Mutating a minibinder against immunity protein 26

The target was immunity protein 26 of a polymorphic toxin system from Bacteroidota, possibly a single domain of it.

Target sequence: MIKSQLILDIFDLIFEDFEFEERLRHQIPFLKEGKTEHSTIGLFVYFDAERGIEKYKIPTENIETKDINGNAIERIDGVHLKNSELKILADINVHIKAGIIDCVEIWNMINDYPTTEPSKYELEQVWVKSKKRKLIRD

Starting minibinder: MEALFRLVSDLYDVLYGFVPALPADNGDPDIDPDDAAEITRALVDEFLEEYEDDDLREYFSPEELREFAVEQAERQFEHILIRFRRR

Co-folded model of the target and the binder:
Amino acid sequence: MIKSQLILDIFDLIFEDFEFEERLRHQIPFLKEGKTEHSTIGLFVYFDAERGIEKYKIPTENIETKDINGNAIERIDGVHLKNSELKILADINVHIKAGIIDCVEIWNMINDYPTTEPSKYELEQVWVKSKKRKLIRD
Amino acid sequence: MEALFRLVSDLYDVLYGFVPALPADNGDPDIDPDDAAEITRALVDEFLEEYEDDDLREYFSPEELREFAVEQAERQFEHILIRFRRR
């Protein structure tokens, strides 16, 4: 199970209005946090998938971008992470590989990204036709 | 302020589209650091040539914008490479 509240909050906001939203949301209980890779400006949290997730794969036949192994890859964006005290204004991508949630990417637009996950933050939907939902943890 | 964040975000999308097109050895992008820096600067120059934002140009000289964009692109390149180095 995913233990990070930040990751769960990201999923709550970022999948809204996506064509296969309900299928992606059904994948979440089958995910475990795996390796985290840090860069100067951000990080990638990769997930390990438990058995049973396969029934919730999303269609990949129209996805042109492939990784080296031929897996369809795509990213879902549209959520910003903010914490002014930590100098965070970050963009978030959820990467899908072969129809399964692969990782969460966070990259800070304004500064280095901290090595410790923030426990206080604001998330906001920023795509044009979104409800502009905000989710705040303080 | 907001115009700078839009520039940073738009630049990221350019780099994200470019990195997977790099020559690869066994699935990993194979690029010498000096070549990466040269390519990054060229991408920034091409990006800024077509990037129209009157607000940014009122507050920043072309040289200031280029220096800022190069710094951002170098940091973004390092970050994006992580995504494409894994198999």
């Amino acid at each position: 199970m995913i233990k990070s509240q930040l990751i769960l909050d990201i999923f709550d906001l970022i999948f809204e209005d996506f064509e296969f939203e309900e299928r992606l949301r059904h994948q979440i209980p089958f995910l475990k946090e795996g390796k985290t890779e840090h860069s100067t400006i951000g990080l990638f949290v990769y997930f390990d998938a438990e058995r049973g997730i396969e029934k919730y794969k999303i269609p990949t036949e129209n996805i042109e971008t492939k990784d080296i192994n031929g897996n369809a890859i795509e990213r879902i964006d549209g959520v910003h992470l903010k914490n002014s005290e930590l100098k965070i204004l970050a963009d978030i991508n959820v990467h899908i590989k072969a129809g399964i949630i692969d990782c969460v990417e966070i990259w800070n637009m304004i500064n280095d990204y901290p090595t410790t996950e923030p426990s206080k933050y604001e998330l906001e939907q920023v795509w044009v036709k979104s409800k502009k939902r905000k989710l705040i943890r303080d | 302020m907001e115009a700078l964040f839009r520039l940073v975000s738009d630049l990221y999308d350019v780099l994200y589209g470019f990195v997977p097109a790099l020559p690869a050895d066994n699935g990993d992008p194979d690029i010498d650091p000096d070549d990466a820096a040269e390519i990054t600067r060229a991408l920034v120059d091409e990006f800024l040539e077509e990037y129209e934002d009157d607000d940014l140009r009122e507050y920043f000289s072309p040289e200031e914008l280029r220096e800022f964009a190069v710094e951002q692109a170098e940091r973004q390149f390092e970050h994006i490479l992580i995504r494409f180095r894994r198999r």

All structures and effects on binding described here were computed, not measured.

The first mutant combined Y12L, R75V and E78Q. Binder Y12 had hydrogen-bonded to target E105 and rested on W107. Binder R75 had lain against target I41 and formed a salt bridge with D112, while binder E78 had touched target S39 and hydrogen-bonded to the T40 backbone. Predicted affinity fell sharply from that of the starting design, which remained the incumbent, or best design so far. The mutant could not be placed reliably on the target. Leucine and valine cannot make those polar side-chain bonds, which may have contributed.

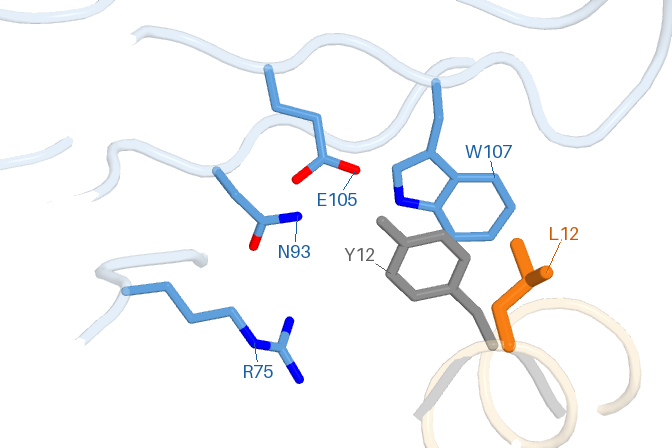
Y12L, overlaid on the incumbent's pose, with the old side chain in gray, the new one in orange and target R75, N93, E105 and W107 in blue. Each close-up shows one of several predicted models, with close polar atoms joined by dashes; the description keeps to bonds found in a majority of the models.

The next mutant carried D13R, R75H, F84Y and R86K. Binder D13 had paired with the target's R75, and the binder's own R75 with target D112; F84 and R86 had only grazed the target. It came out far behind in the prediction. Both salt bridges disappeared, the binder shifted, and its E78 lost hold of target S39 and T40. Arginine at 13 probably suited a positive partner poorly, and histidine is shorter than arginine and usually uncharged.

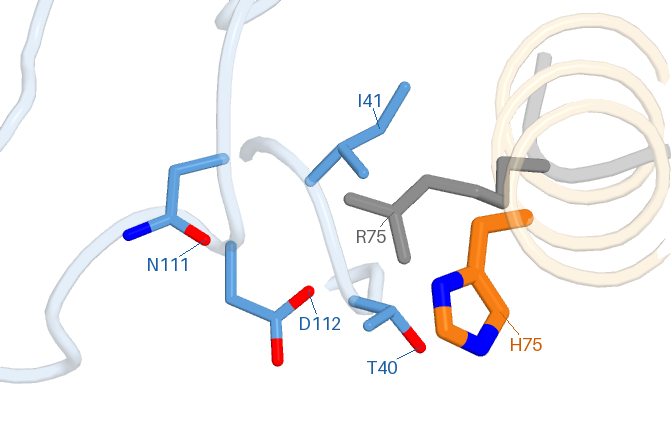
R75H with target T40, I41, N111 and D112.

S9H, Q72A, Q76E and R83Q were tried together. The first three positions had made only glancing contacts, but binder R83 had lain against target F44, H95 and C103, with a hydrogen bond to H95 and a salt bridge to D102. Predicted binding was greatly reduced. No dependable pose emerged, so the cause was unclear, although glutamine may have covered the surface around target F44 less well.

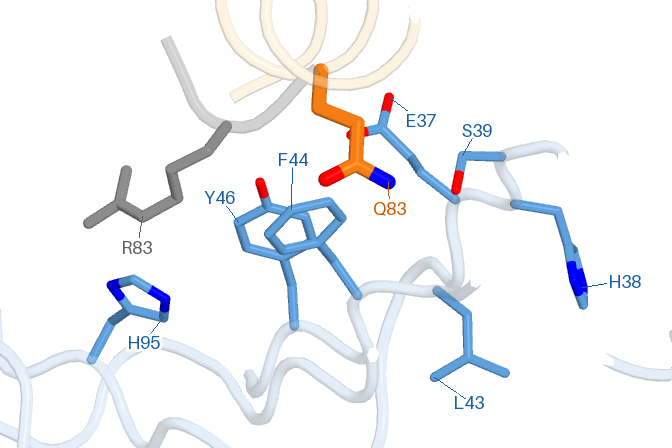
R83Q, overlaid on the incumbent's pose, with target S39, F44, Y46 and H95.

Another mutant brought together F5V, Y12A, R75E and E78I. Binder F5 had rested on target L89 and I110, and the other residues had engaged target E105, D112 and T40, respectively. Predicted affinity decreased steeply, and the model again failed to settle on a pose. Plausible causes included removing the ring that covered target W107 and putting an acid where target D112 had found a positive partner.

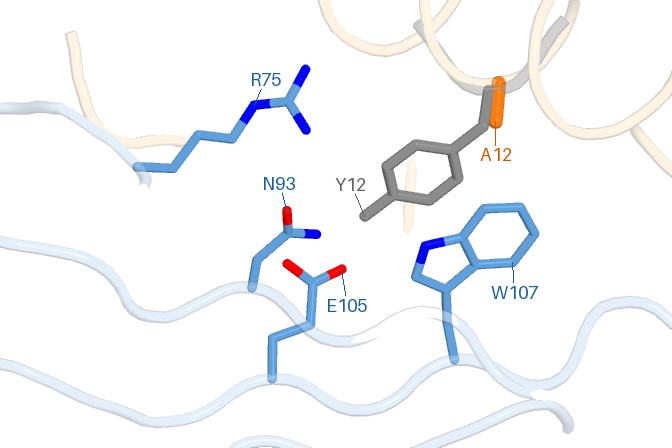
Y12A, overlaid on the incumbent's pose, with target R75, N93, E105 and W107.

Y12L then appeared with Y16K and R75K. Binder Y16 had lain against target R75 and H95, hydrogen-bonding to the latter, while binder Y12 and R75 had bonded to target E105 and D112. This mutant finished well behind in the prediction. Lysine at 75 preserved the salt bridge, but the binder moved: L12 and K16 touched only target W107, V8 lost its packing, and D13 lost its salt bridge. Despite some new contacts from the fourth helix, the first helix seemed poorly seated without its tyrosines.

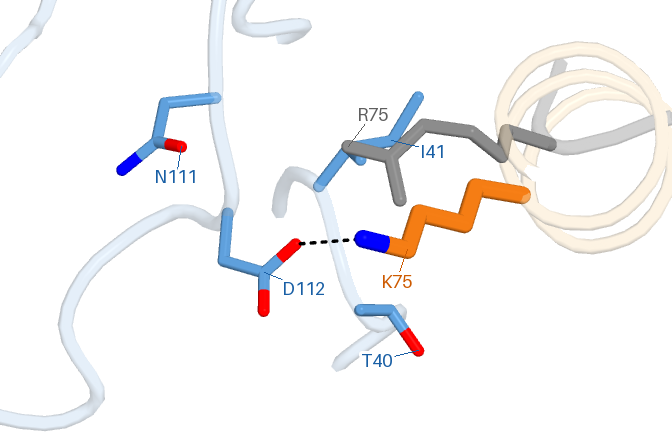
R75K with target T40, I41, N111 and D112.

The following set was D13E, Y16Q, Q72M and E78N. Binder D13 and Y16 had both engaged target R75, with Y16 also reaching H95; Q72 had brushed target M109, and E78 had held S39 and T40. Predicted affinity fell. Binder E13 kept the salt bridge but approached target D77 and D91, which may have repelled it. Binder Q16 no longer reached target H95, and neither M72 nor N78 made lasting contact, asparagine perhaps being too short.

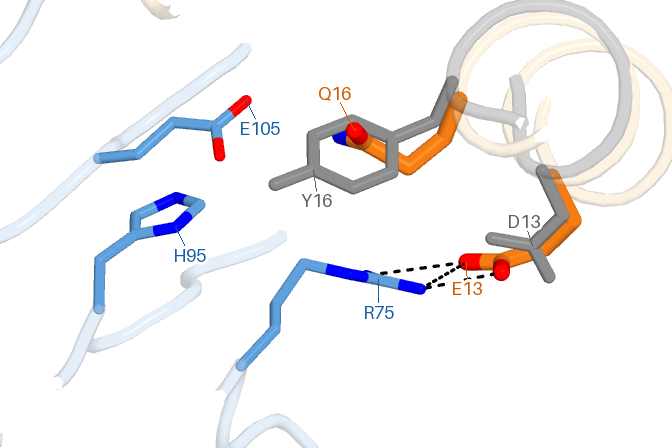
Y16Q and D13E with target R75, H95 and E105.

H79Y, I82L, R83L and F84N all altered the fourth helix. Binder H79 had nestled among target S39, I41, G42, L43, F44, E105 and W107, hydrogen-bonding to S39 and E105. Binder I82 had touched target E37, S39 and F44, R83 had covered F44, H95 and C103, and F84 had skimmed I73. Predicted binding was much reduced, with no trustworthy pose. Tyrosine may have fitted the histidine's enclosed site badly, but its effect could not be separated from the others.

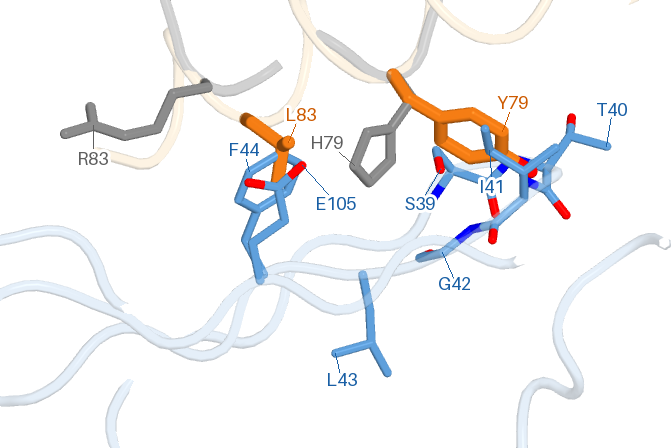
H79Y and R83L, overlaid on the incumbent's pose, with target S39, G42, F44 and E105.

F5E, Q76L and R83F came next. Binder F5 had rested on target L89 and I110, Q76 had only brushed I41 and W107, and R83 had combined packing around F44 with bonds to H95 and D102. The mutant came out ahead in the prediction and became the incumbent, carrying all three mutations forward. Binder L76 now pressed against target I41 and W107, and F83 covered F44, H95 and C103 without the arginine's polar bonds. Binder E5 kept the old partners and added target M109, while Y12 gained a hydrogen bond to N93 and Y16 lost its bond to H95. Better nonpolar packing on the target's strands was a likely explanation, though no mutation was tested alone.

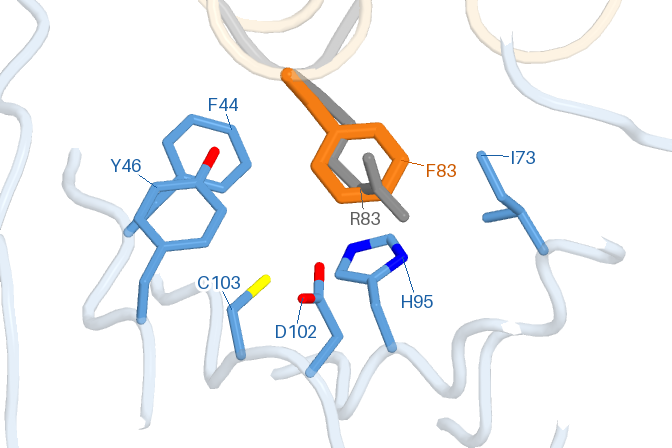
R83F with target F44, Y46, H95, D102 and C103.

To this incumbent were added L4K, P20E, P23R and R87Q. Binder L4, P20 and P23 had made no lasting contact. Binder R87 had bonded to target Y46 and D102 but sat near the positive K97. Predicted affinity rose, and this mutant took over as the incumbent with all four mutations. Binder E20 touched target T65, and R23 hydrogen-bonded to the K66 backbone and lay against D67. Binder Q87 hydrogen-bonded to target K97 and, backbone to backbone, to I68; K4 stayed clear. Binder Y16 lost target H95 and L76 lost I41, but engaging the target loop and relieving a charge repulsion may have outweighed this. Removing the prolines may also have steadied the first helix.

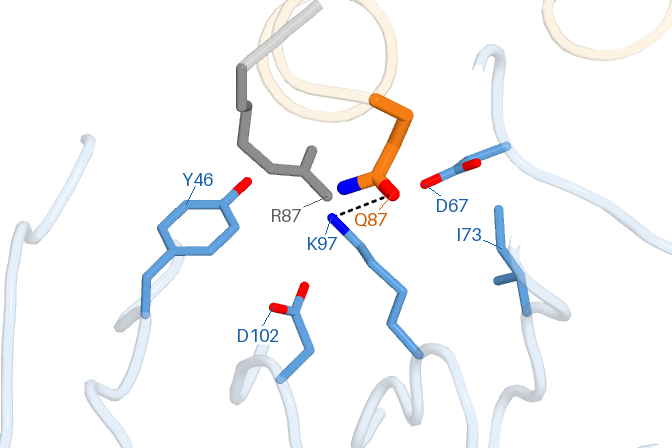
R87Q, with the old binder overlaid on the new pose, beside target Y46, D67, K97 and D102.

The next mutations were E5L, E78N and R86I. Binder E5 had touched target L89 and I110, E78 had held S39 and T40, and R86 had rested on Y46 near the like-charged K35. Predicted affinity decreased. Binder I86 lay against target E37 and Y46, but I82 lost E37, L5 kept only L89, and N78 again made no lasting contact. Losing the bonds to target T40 probably mattered, and a greasier residue at 5 gained no packing.

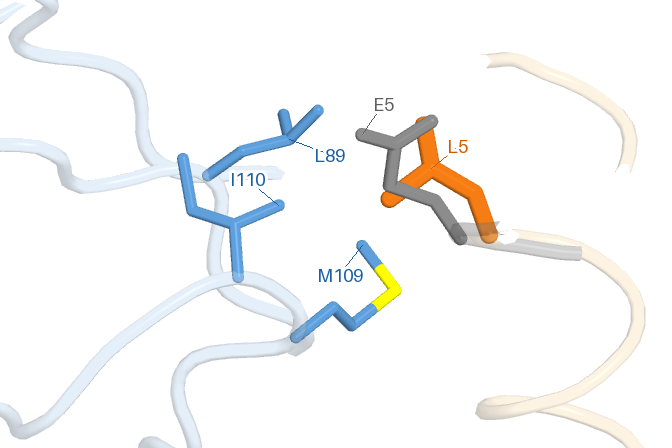
E5L with target L89, M109 and I110.

Y12H, R23L and H79Y followed. Binder Y12 had hydrogen-bonded to target N93 and E105, R23 to the K66 backbone, and H79 to S39 and E105. Predicted binding was markedly reduced. Binder H12 kept target E105 and W107 but lost N93, and L23 merely grazed I68. Binder Y79 packed broadly, but its hydrogen bonds went to the backbone of target L43 and I106 instead. Binder E78 lost target S39 and the T40 backbone, suggesting that the larger ring disturbed its neighbor.

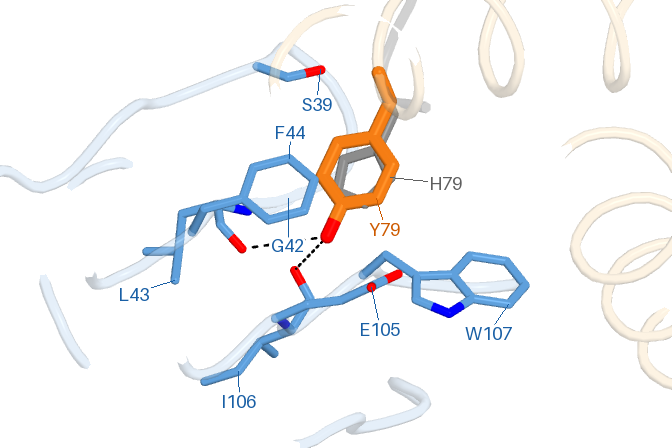
H79Y with target S39, L43, F44, E105, I106 and W107.

Another mutant contained Y12R, G27D, D35E and L76H. Binder Y12 had engaged target N93, E105 and W107, L76 had rested on W107, G27 had skimmed I68, and D35 had no regular partner. It came out a long way behind in the prediction. Binder R12 formed a salt bridge with target E105, and H76 reached I41, W107 and M109; D27 and E35 found no steady partners. Meanwhile, binder V8 lost target W107, D13 lost its salt bridge and R23 lost its backbone bond. The new contacts apparently did not compensate for a loosened first helix.

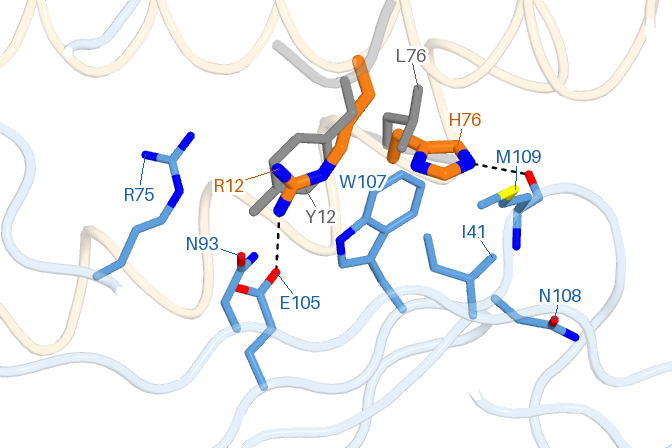
Y12R and L76H with target I41, N93, E105, W107 and M109.

Y16Q, E20F, E78L and F83M were then combined. Binder Y16 had lain on target R75, E20 on T65, E78 against S39 and T40, and F83 over F44, H95 and C103. Predicted affinity fell. Binder F20 still touched target T65, but Q16 scarcely reached R75, L78 lost contact and M83 no longer covered C103. These losses probably outweighed a new salt bridge between binder R86 and target D102.

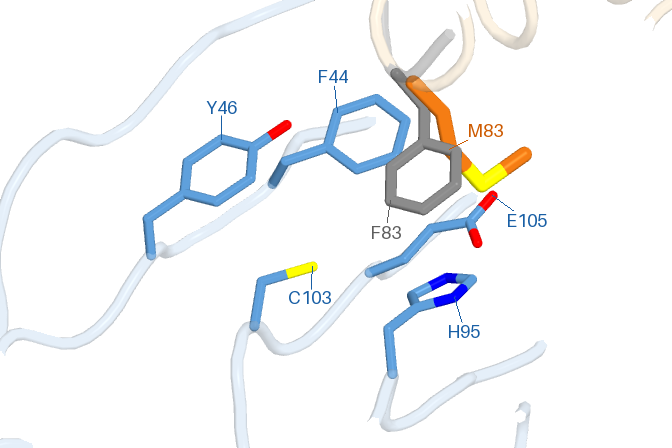
F83M with target F44, Y46, H95, C103 and E105.

G27P, E78D and F83E replaced binder residues that had, respectively, skimmed target I68, bonded to T40 and covered the F44 patch. Predicted affinity decreased greatly. Binder P27 rested on target I68, but R23 and Q87 lost their bonds to that loop. Binder D78 made no lasting contact, suggesting that the position needed glutamate's reach as well as its charge. Binder E83 hydrogen-bonded to target H95 but sat near E105, a probable repulsion.

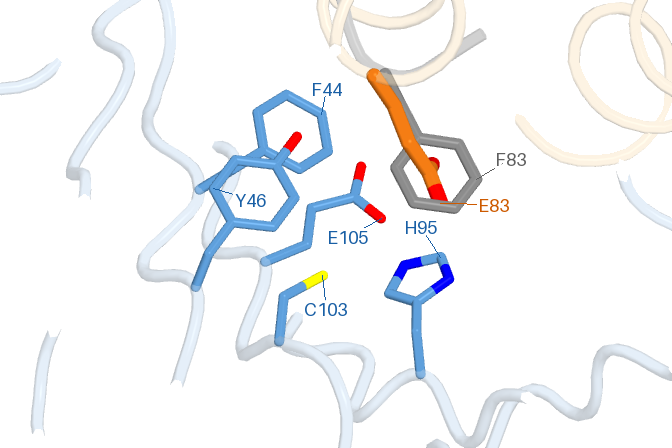
F83E with target F44, Y46, H95, C103 and E105.

The next set was D13E, R23W and F83L. Binder D13 had paired with target R75, R23 had held K66 and D67, and F83 had lain on F44, H95 and C103. The mutant came out far behind in the prediction. It adopted a different pose, with L83 against target V126 and W127 and neither E13 nor W23 in steady contact. Altering several separate anchors may have undermined the original placement.

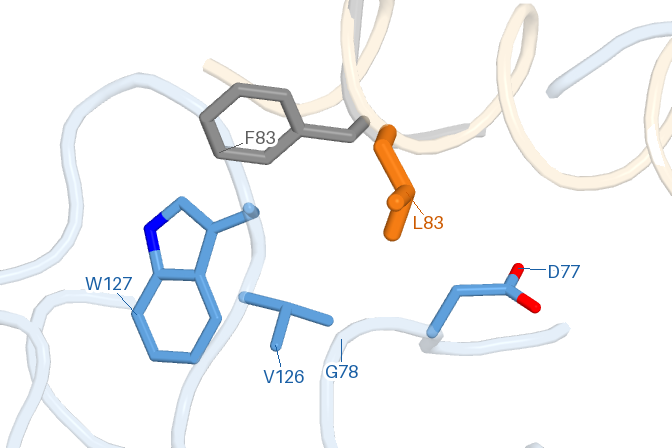
F83L, with the old binder overlaid on the new pose, beside target D77, G78, V126 and W127.

E5R, Y16Q and I82L changed binder residues that had touched, in turn, target L89 and I110, target R75, and target E37, S39 and F44. Predicted binding was reduced. Binder L82 kept the same partners, R5 traded target I110 for M109, and Q16 again hardly met R75. Binder H79 also lost packing on target E105, and Q87 its bond to I68. The missing ring at 16 was a plausible cause, though the contacts did not single it out.

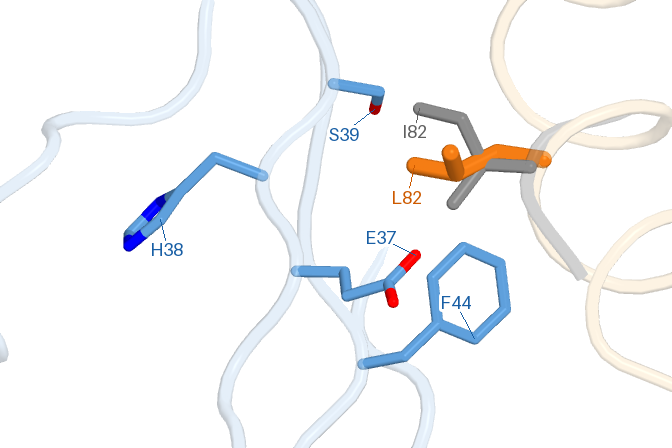
I82L with target E37, H38, S39 and F44.

The best design overall was therefore the incumbent carrying L4K, F5E, P20E, P23R, Q76L, R83F and R87Q. It came out ahead of the start in the prediction, and its interface was modelled with confidence.

Final minibinder: MEAKERLVSDLYDVLYGFVEALRADNGDPDIDPDDAAEITRALVDEFLEEYEDDDLREYFSPEELREFAVEQAERLFEHILIFFRRQ

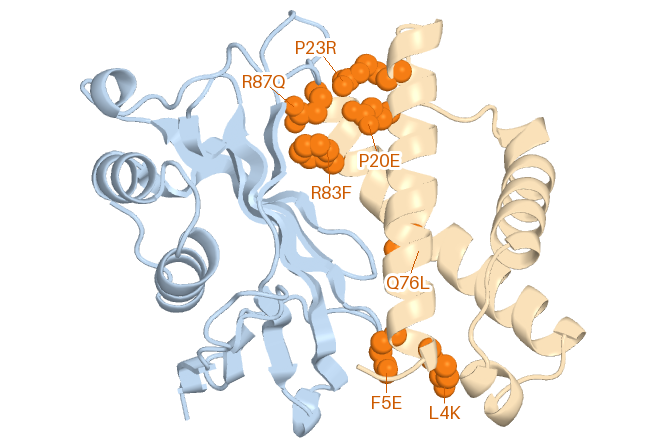
The final complex, with the target in pale blue, the binder in pale orange and side chains that differ from the start as orange spheres.

The predictions favored a binder that covered the target's exposed strands with its first and fourth helices, although mutations always came in groups, so individual preferences remained inferences. On the first helix, they favored a small nonpolar V8 on target W107 and M109, tyrosine at 12 to cover W107 and bond to N93 and E105, and a short acid at 13 with an aromatic ring at 16 against target R75. Binder E5 sufficed beside target L89 and I110, while the polar E20, R23 and terminal Q87 extended the interface to the target's T65 to I68 loop and K97.

On the fourth helix, the predictions favored arginine at 75 facing target D112, leucine at 76 on W107, glutamate at 78 reaching T40, and histidine at 79 linking S39 and E105. Nonpolar I82 and aromatic F83 covered the surface around target F44. They argued against replacing either tyrosine, shortening E78 or making it nonpolar, enlarging H79, and placing like charges beside target R75, E105 or D112.